A nanobody against the disulfide-bond oxidoreductase YfcG

The nanobody covered a largely helical surface of the disulfide-bond oxidoreductase YfcG, together with a loop near the start of the chain and the C-terminus. This surface offered arginines for charge pairing, aromatic rings to lean against, and a nonpolar stretch of leucines and alanines.

Target sequence: MIDVYTAHTPNGVKVPIALEELGVPYRMHRINLGANEQKRPEFLRLNPNGRIPAIVDPEGPGGLPLSVFESGAILWYLAEKFPGLMPGDPVERIRALEYTFFQVGGIGPMFGQAGWFARHTERMPLAIDRYQAEARRLTAVLEARLQAVPWLAGHVYSVADVMNFGWLRAPQYAGVNLEEFPAVQGWVERIAARPAVLRGLQALA

Starting nanobody: QVQLQESGGGLVQAGGSLRLSCAASGSTFDIFDMGWYRQAPGKQREFVAISVAGVTDYAGSVKGRFTISRDNAKNTVYLQMNSLEPEDTAVYYCNVYTVSGSYWGQGTQVTVSA

Folding the sequences together gives this model.
């Protein structure tokens, strides 16, 4: 049984959502971020960066226990091990990888920074404007893609959609208005309507 | 920080209706999903309703009788409870999700008499 160490954040929900989509049993370990449980020695042995999510797969490669951190690595690992979230088509598999890295290096950090500066008590207009503009630009990249195909990797729902959904369901945090991005808005709604997504979110309630 | 306050609970006869409210205050612009849970005496807290990106879902036991809605201008989520049954008796909690985690209210008692 896979052990999941996470909290209800845009990054933290990706893992239970992925496991529900794959139909894989898991044990939830909620990490209290307010109590800094992610900074305790026992958690740092799972992830030296001190951040959620992290997993332990007792039956990793060679039948040996494996811990994995970084939501992108976790989701990619699960999608390769269990059928249901990896495109079968080789080109769509590469697109899934592209939009996974797009989330890791773009959507996640830029949405996070945009929201942090917007909420910081010392107002820094240049930083706020810069990060909000980048968040909107990245959303426009997704908009153009989703105007052409139903899912980020192409014709099938994949790990790429789960990776990006967590932040794109909270666009106002980054100053993004999805009324400007109707294909993204429809895509978010389609993902939110999936029973596995609702179960994954409920697992962290 | 987000603080939640439930209201609208009370005593009602079977077949009756109640409307629960949950008002959010504090850093409310971070709130993106809202839901309702309940806990009957001697039981575990259970899911009732959720609103995610405008999509709603319900526990099977309340489908068709309960409706979740929200007023973003007031940062308030509602639970309209119709055709109440004695089995709906519980403390009802609202729950909200933010980028930094989730928050819970203190609960409001709903009692449905036969």
């Amino acid at each position: 049984m896979i052990d999941v160490y996470t909290a209800h954040t845009p990054n933290g929900v990706k893992v239970p959502i992925a496991l529900e989509e794959l139909g894989v049993p898991y044990r939830m370990h909620r990490i209290n971020l307010g109590a800094n449980e992610q900074k305790r020695p026992e958690f740092l042995r799972l992830n030296p960066n001190g951040r959620i999510p992290a997993i332990v797969d007792p039956e990793g490669p060679g039948g040996l226990p494996l811990s994995v951190f970084e939501s992108g690595a976790i989701l990619w690992y699960l999608a390769e091990k269990f059928p249901g979230l990896m495109p079968g088509d080789p080109v769509e598999r590469i697109r899934a990888l592209e939009y996974t890295f797009f989330q890791v290096g773009g959507i996640g950090p830029m949405f996070g920074q945009a929201g942090w500066f917007a909420r910081h008590t010392e107002r820094m207009p240049l930083a706020i404007d810069r990060y909000q503009a980048e968040a909107r630009r990245l959303t426009a990249v997704l908009e153009a893609r989703l105007q052409a195909v139903p899912w980020l990797a192409g014709h099938v729902y994949s790990v790429a959609d789960v990776m990006n959904f967590g932040w794109l369901r909270a666009p106002q945090y980054a100053g993004v208005n999805l009324e400007e991005f109707p294909a993204v808005q429809g895509w978010v709604e389609r993902i939110a309507a999936r029973p596995a997504v609702l179960r994954g979110l409920q697992a962290l309630a | 920080q987000v603080q939640l306050q439930e209201s609208g609970g009370g005593l009602v006869q079977a077949g009756g209706s109640l409307r629960l409210s949950c008002a959010a205050s504090g850093s409310t612009f971070d709130i993106f999903d809202m839901g309702w849970y309940r806990q009957a005496p001697g039981k575990q807290r259970e899911f009732v309703a959720i609103s995610v990106a405008g999509v709603t879902d319900y526990a099977g036991s309340v489908k068709g009788r309960f409706t979740i809605s929200r007023d973003n201008a007031k940062n308030t989520v509602y639970l309209q409870m119709n055709s109440l049954e004695p089995e709906d008796t519980a403390v009802y909690y609202c729950n909200v999700y933010t980028v930094s985690g989730s928050y819970w209210g203190q609960g409001t008692q709903v009692t449905v008499s036969a």

All structures were generated by modelling, and the effects on binding were predicted from them rather than measured. Residues are numbered sequentially along each chain, without an antibody numbering scheme.

At the start, the binder's CDR1 loop formed salt bridges with target Arg119 and Arg169, CDR2 lay against the region from target Glu189 to Leu201, and CDR3 reached target His8, Pro10, Trp167 and Tyr173. Each step mutated the best binder so far, called the reference, and was compared with it.

1. The first step put leucine in place of Phe32 in CDR1 and tryptophan in place of Val52 in CDR2. Phe32 had rested on target Arg169 and Ala170, and Val52 on target Leu198 and Leu201. The pair was predicted to impair binding severely and was dropped. No reliable pose emerged. Tryptophan may have been too bulky, but its effect could not be separated from that of leucine.

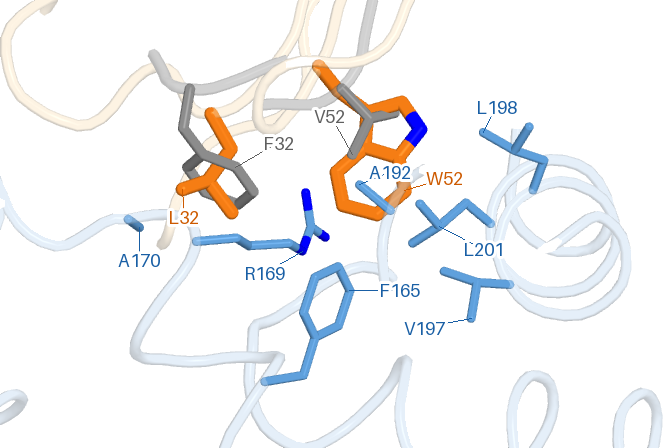
Leu32 and Trp52 overlaid on the reference pose near target Arg169, Ala170, Leu198 and Leu201, with old side chains gray, new ones orange and target residues blue. Dashes in these pictures mark polar contacts in a single prediction; the discussion ignores those that don't recur across predictions.

2. Tyrosine in place of Ile50 in CDR2 came with leucine in place of Ser100 in CDR3. Ile50 had only grazed target Leu198, as Ser100 had target His8 and Thr9. The modelled interface deteriorated, so the starting design stayed. The variant could not be placed with confidence, leaving no contacts to explain the result.

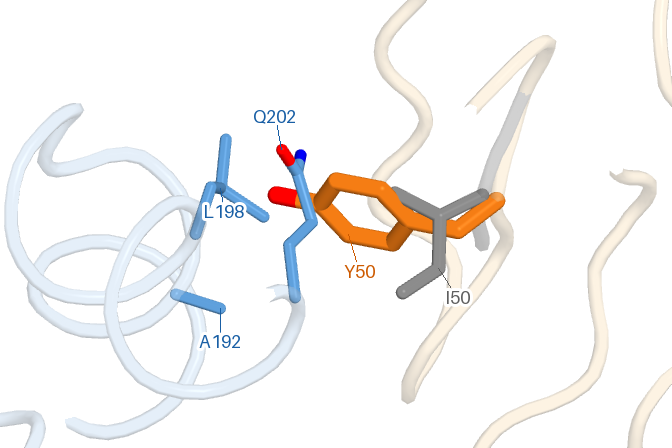
Tyrosine in place of Ile50, overlaid on the reference pose beside target Ala192, Leu198 and Gln202.

3. Phenylalanine was tried in place of Val99, a CDR3 residue lying against target Pro10, Trp167 and Tyr173. Predicted binding was essentially unchanged, and valine was retained. The ring met the same partners, suggesting that it fitted here but added little.

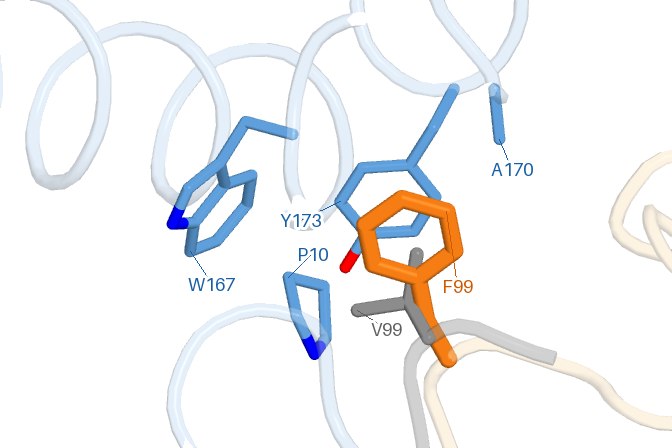
Phenylalanine in place of Val99, among target Pro10, Trp167, Ala170 and Tyr173.

4. Alanine went in place of Asp33, the CDR1 residue that formed a salt bridge with target Arg169. This was predicted to weaken binding greatly and was not kept. Modelling found no dependable pose. A methyl group cannot pair with arginine's positive charge, so the mutation probably removed an anchor.

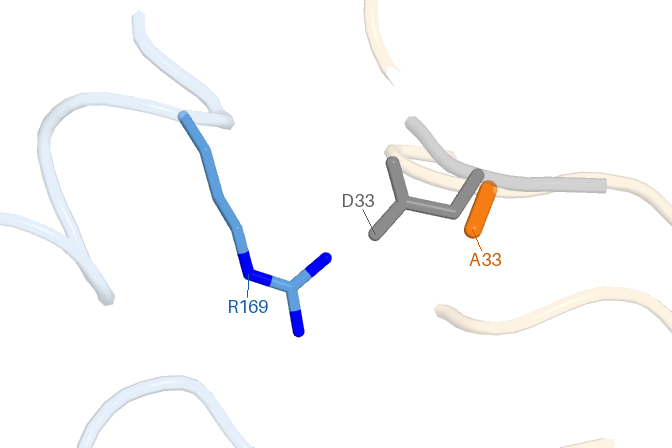
Alanine in place of Asp33, overlaid on the reference pose next to target Arg169.

5. Next came phenylalanine in place of Ser100, which had made only glancing contact with target His8 and Thr9. The mutation was predicted to improve binding and entered the reference. Phe100 settled against target Tyr173, while binder Val99 lost contact with target Trp167. Contact between aromatic rings probably buried surface that the small, polar serine had left open.

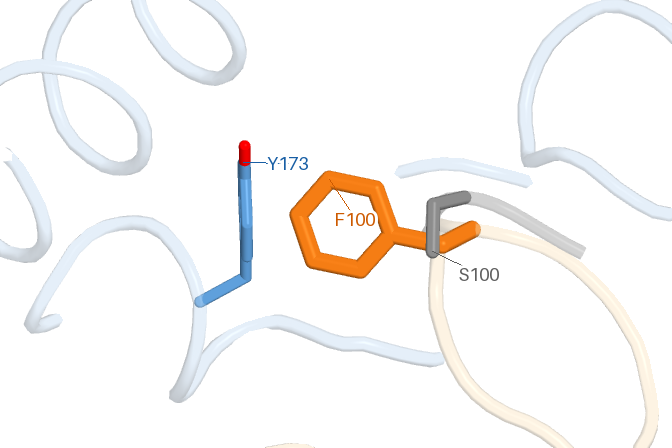
Phenylalanine in place of Ser100, with target Tyr173.

6. With Phe100 alongside, phenylalanine again went in place of Val99, which now touched target Pro10 and Tyr173. The modelled interface deteriorated sharply, and valine stayed. Phe99 added target Trp167 to those partners, but binder Phe100 left target Tyr173, and binder Gly101 lost its backbone hydrogen bond to target His8. Adjacent rings may have competed for space and displaced the loop, a problem absent in step 3.

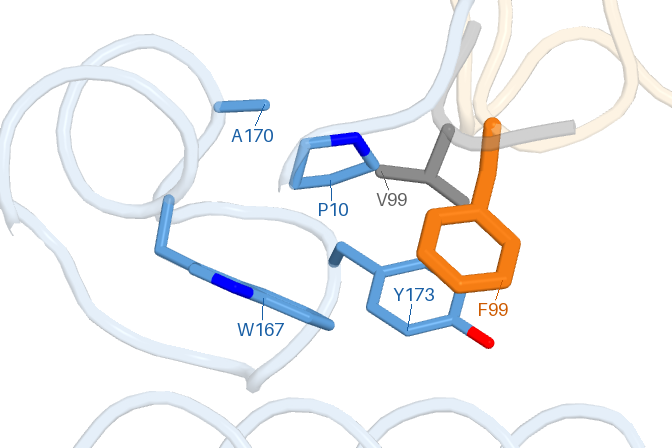
Phenylalanine in place of Val99, with target Pro10, Trp167 and Tyr173.

7. Threonine was put in place of Asp57, a CDR2 residue resting on target Leu198. This was predicted to strengthen binding, and Thr57 joined Phe100 in the reference. Its partner was still Leu198, so the contacts alone did not explain the gain. Plausibly, a neutral side chain with a methyl group suited leucine better than a carboxylate, which is costly to shield from water.

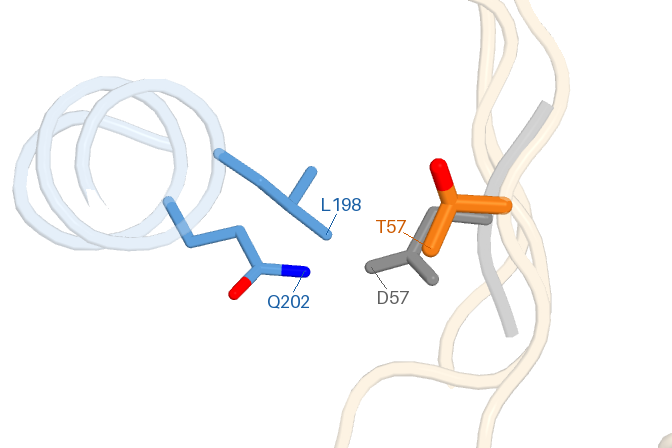
Threonine in place of Asp57, near target Leu198 and Gln202.

8. On this background, phenylalanine was tested in place of Val99, still in contact with target Pro10 and Tyr173. It was predicted to impair binding and was set aside. The ring again reached target Trp167, but this time binder Phe32 lost contact with target Arg169. Although the loss differed from step 6, both results suggested that, with Phe100 present, extra bulk at 99 disturbed other contacts.

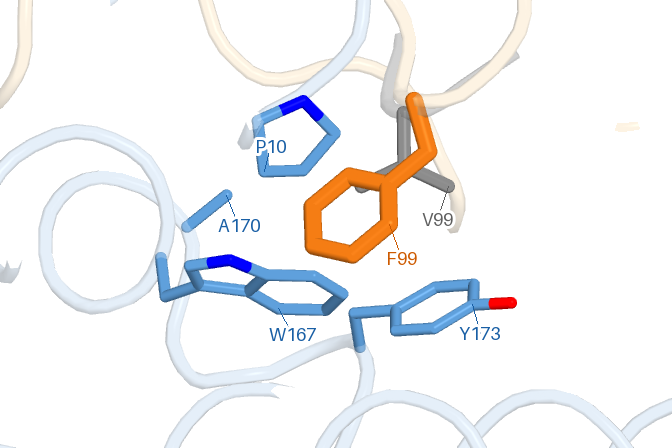
Target Pro10, Trp167, Ala170 and Tyr173 around phenylalanine in place of binder Val99.

9. This step combined tyrosine in place of Val99 with lysine in place of Gly101. The valine had touched target Pro10 and Tyr173, and the glycine had shared a backbone hydrogen bond with target His8. The modelled interface deteriorated markedly, and neither was kept. Tyr99 added target Trp167, but Lys101 merely brushed His8, without the bond. Crowding at 99, loss of glycine's backbone freedom, or both could have been responsible.

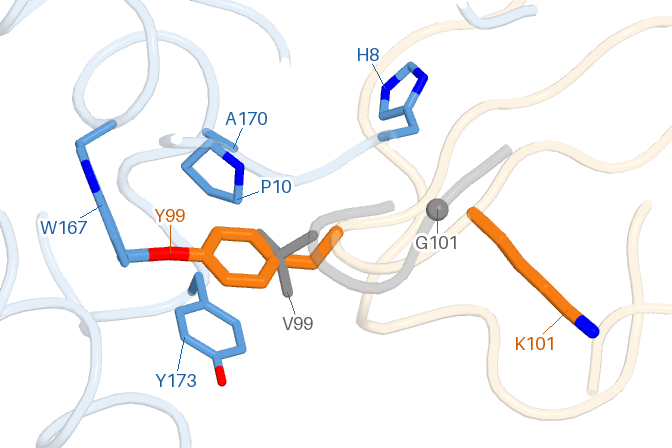
The Tyr99 and Lys101 mutations, with target His8, Pro10, Trp167 and Tyr173.

10. Tryptophan went in place of Ile50, which by now lay against target Leu198. Binding was predicted to weaken greatly, so isoleucine remained. Trp50 contacted target Leu201 instead, while binder Val52 lost that same leucine and binder Val55 lost target Ala192. The large indole seemed to pry its CDR2 neighbours off the surface.

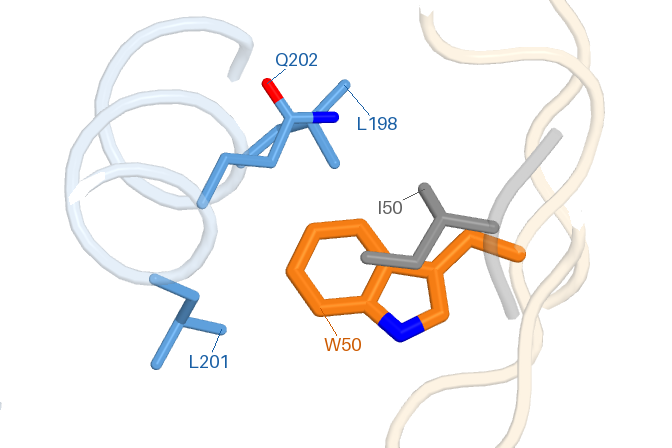
Tryptophan in place of Ile50, beside target Leu198, Leu201 and Gln202.

11. Phenylalanine in place of Val55 was paired with tyrosine in place of Phe100. Val55, in CDR2, had covered target Glu189, Ala192 and Ala193, and Phe100 had leaned on target Tyr173. Together they were predicted to impair binding severely, and the reference stood. With no trustworthy pose, the cause remained uncertain. A ring at 55 may not have fitted against the helix, or the added hydroxyl at 100 may have been hard to bury.

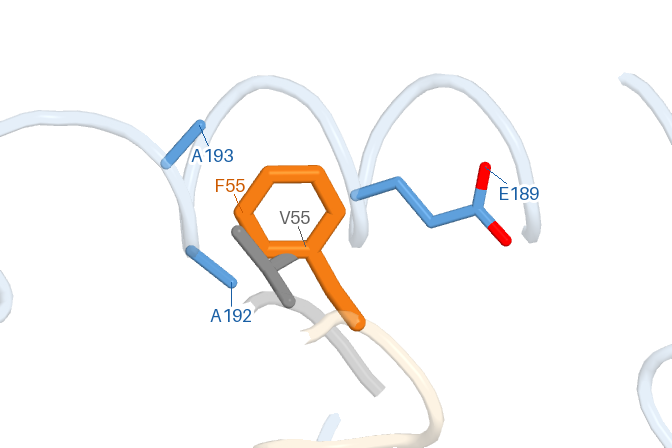
Phenylalanine in place of Val55, overlaid on the reference pose by target Glu189, Ala192 and Ala193.

12. Tryptophan was introduced in place of Phe32, whose ring lay on target Arg169 and Ala170. The modelled interface deteriorated, and the mutation was dropped. Trp32 kept those partners and added target Pro10. Binder Tyr97 gained a hydrogen bond to the backbone of target Leu201, and the backbone of binder Thr98 bonded to target His8. However, binder Phe100 came away from target Tyr173, a loss that may have outweighed the additions.

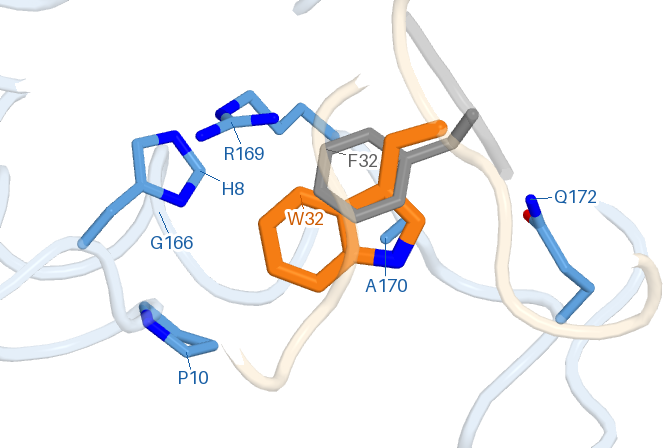
Tryptophan in place of Phe32, with target His8, Pro10, Arg169 and Ala170.

13. CDR1 received asparagine in place of Asp30 and tyrosine in place of Phe32. Asp30 had formed a salt bridge with target Arg119, and Phe32 had touched target Arg169 and Ala170. The combination was predicted to weaken binding and was not adopted. Asn30 lay against target Tyr173 with the salt bridge gone, while Tyr32 kept the ring's contacts and hydrogen-bonded to Arg169. The new bond perhaps failed to repay the lost charge pair, though neither mutation was tested alone.

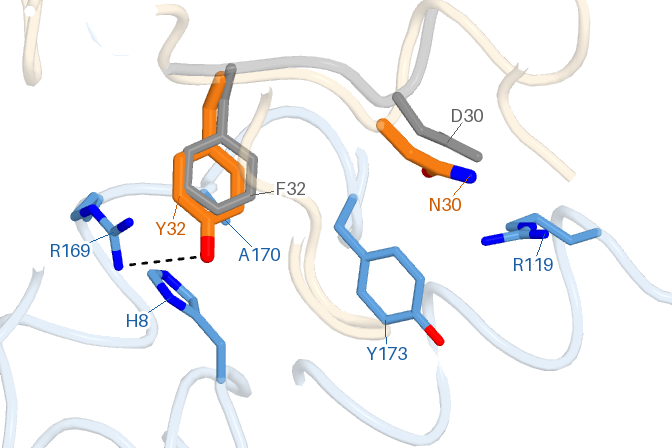
The Asn30 and Tyr32 mutations, near target Arg119, Arg169, Ala170 and Tyr173.

14. Tryptophan in place of Phe32 was combined with glutamate in place of Val52. Phe32 had contacted target Arg169 and Ala170, and Val52 target Ala192 and Leu201. The modelled interface deteriorated badly, leaving the reference as it was. No convincing pose was found. Since Trp32 alone had cost less in step 12, glutamate probably added harm by bringing a charge to a nonpolar patch.

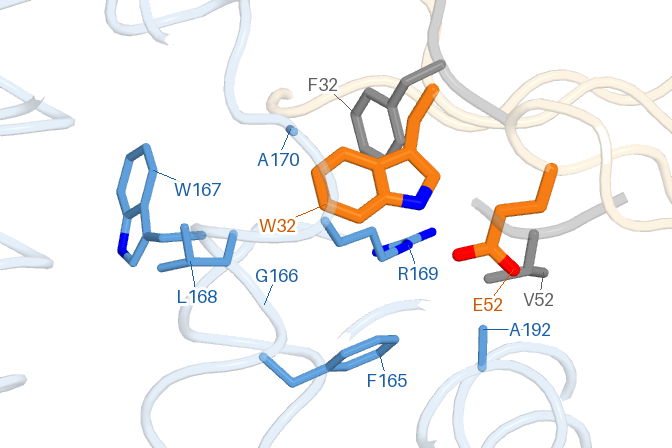
The Trp32 and Glu52 mutations, overlaid on the reference pose near target Arg169, Ala170 and Ala192.

15. Valine in place of Phe32 came with phenylalanine in place of Tyr97 in CDR3. Phe32 had rested on target Arg169 and Ala170, and Tyr97 on target His8 and Ala205. The pair was predicted to improve binding, and both entered the reference. Each kept its partners, and Phe97 added target Leu201. Binder Asp30 gained target Tyr173, and binder Phe100 gained target Thr9 and Pro10. Less bulk at 32 and removal of the hydroxyl at 97 may have let the loops sit closer, but the credit could not be divided.

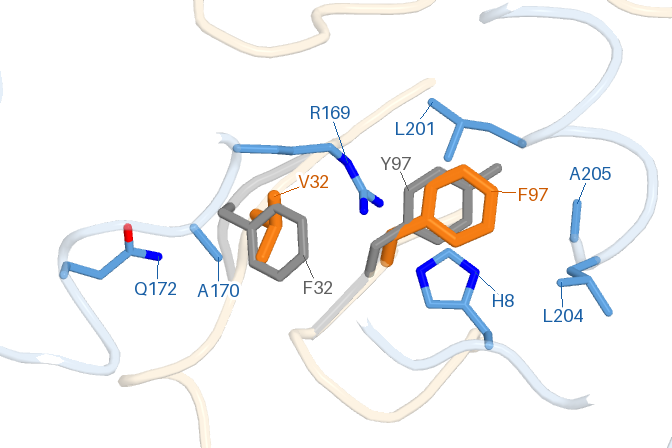
The Val32 and Phe97 mutations, with target His8, Arg169, Ala170, Leu201 and Ala205.

16. Glutamine went in place of Asp33, the salt-bridge partner of target Arg169. It was predicted to impair binding severely, and aspartate stayed. Gln33 only skimmed target Arg169 and Leu201. Binder Tyr37 gained target Gln202, but binder Val32 lost Arg169, and binder Val52 lost target Ala192 and Leu201. Together with the alanine in step 4, this suggested that the position needed a negative charge, which polarity alone could not replace.

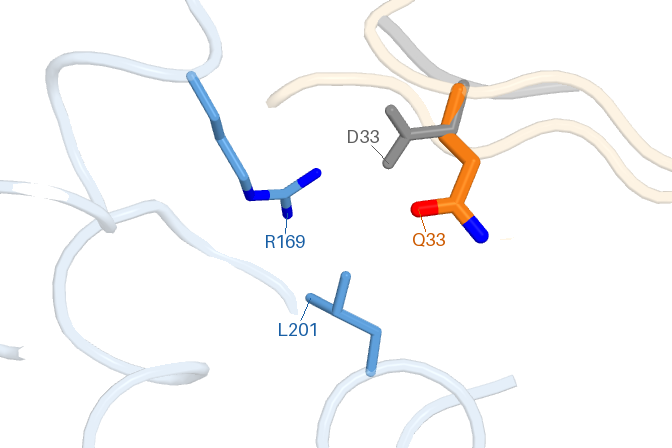
Glutamine in place of Asp33, beside target Arg169 and Leu201.

The best design was the one from step 15, carrying Val32, Thr57, Phe97 and Phe100. Its interface was modelled with confidence, and its mutations together were predicted to strengthen binding greatly over the start.

Final nanobody: QVQLQESGGGLVQAGGSLRLSCAASGSTFDIVDMGWYRQAPGKQREFVAISVAGVTTYAGSVKGRFTISRDNAKNTVYLQMNSLEPEDTAVYYCNVFTVFGSYWGQGTQVTVSA

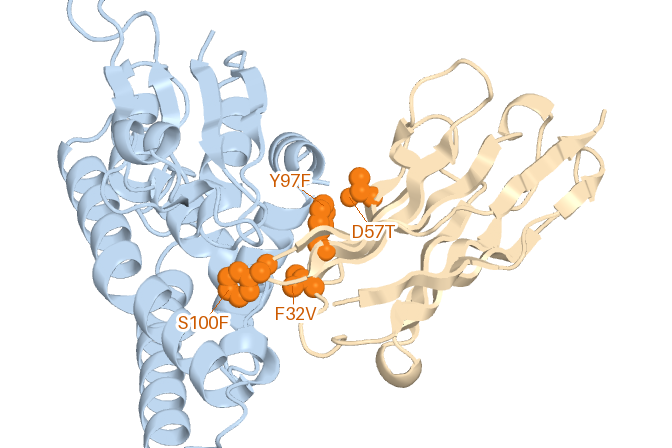
The final complex, with the target pale blue, the binder pale orange and side chains that differ from the start as orange spheres.

Against this YfcG surface, the predictions favored acidic CDR1 residues facing the target's arginines: above all Asp33 opposite Arg169 and, less certainly, Asp30 opposite Arg119. In CDR2, they favored modest nonpolar side chains at 50, 52 and 55 and a neutral threonine at 57, lying over target Ala192, Ala193, Leu198 and Leu201. In CDR3, they favored phenylalanine at 100 against target Tyr173, flanked by a compact Val99 and by Gly101, whose backbone bonded to target His8. Binder Val32 and Phe97 were favored as a pair.

The predictions argued against neutralizing binder Asp33, placing tryptophan at 32 or 50, and adding a ring at 99 beside Phe100. Paired mutations also cast doubt on bulk or charge at 52 and a ring at 55. Larger side chains often reached new partners while dislodging their neighbours, so the modelled interface was best served by mutations that left the charge pairs and most of the surrounding packing intact.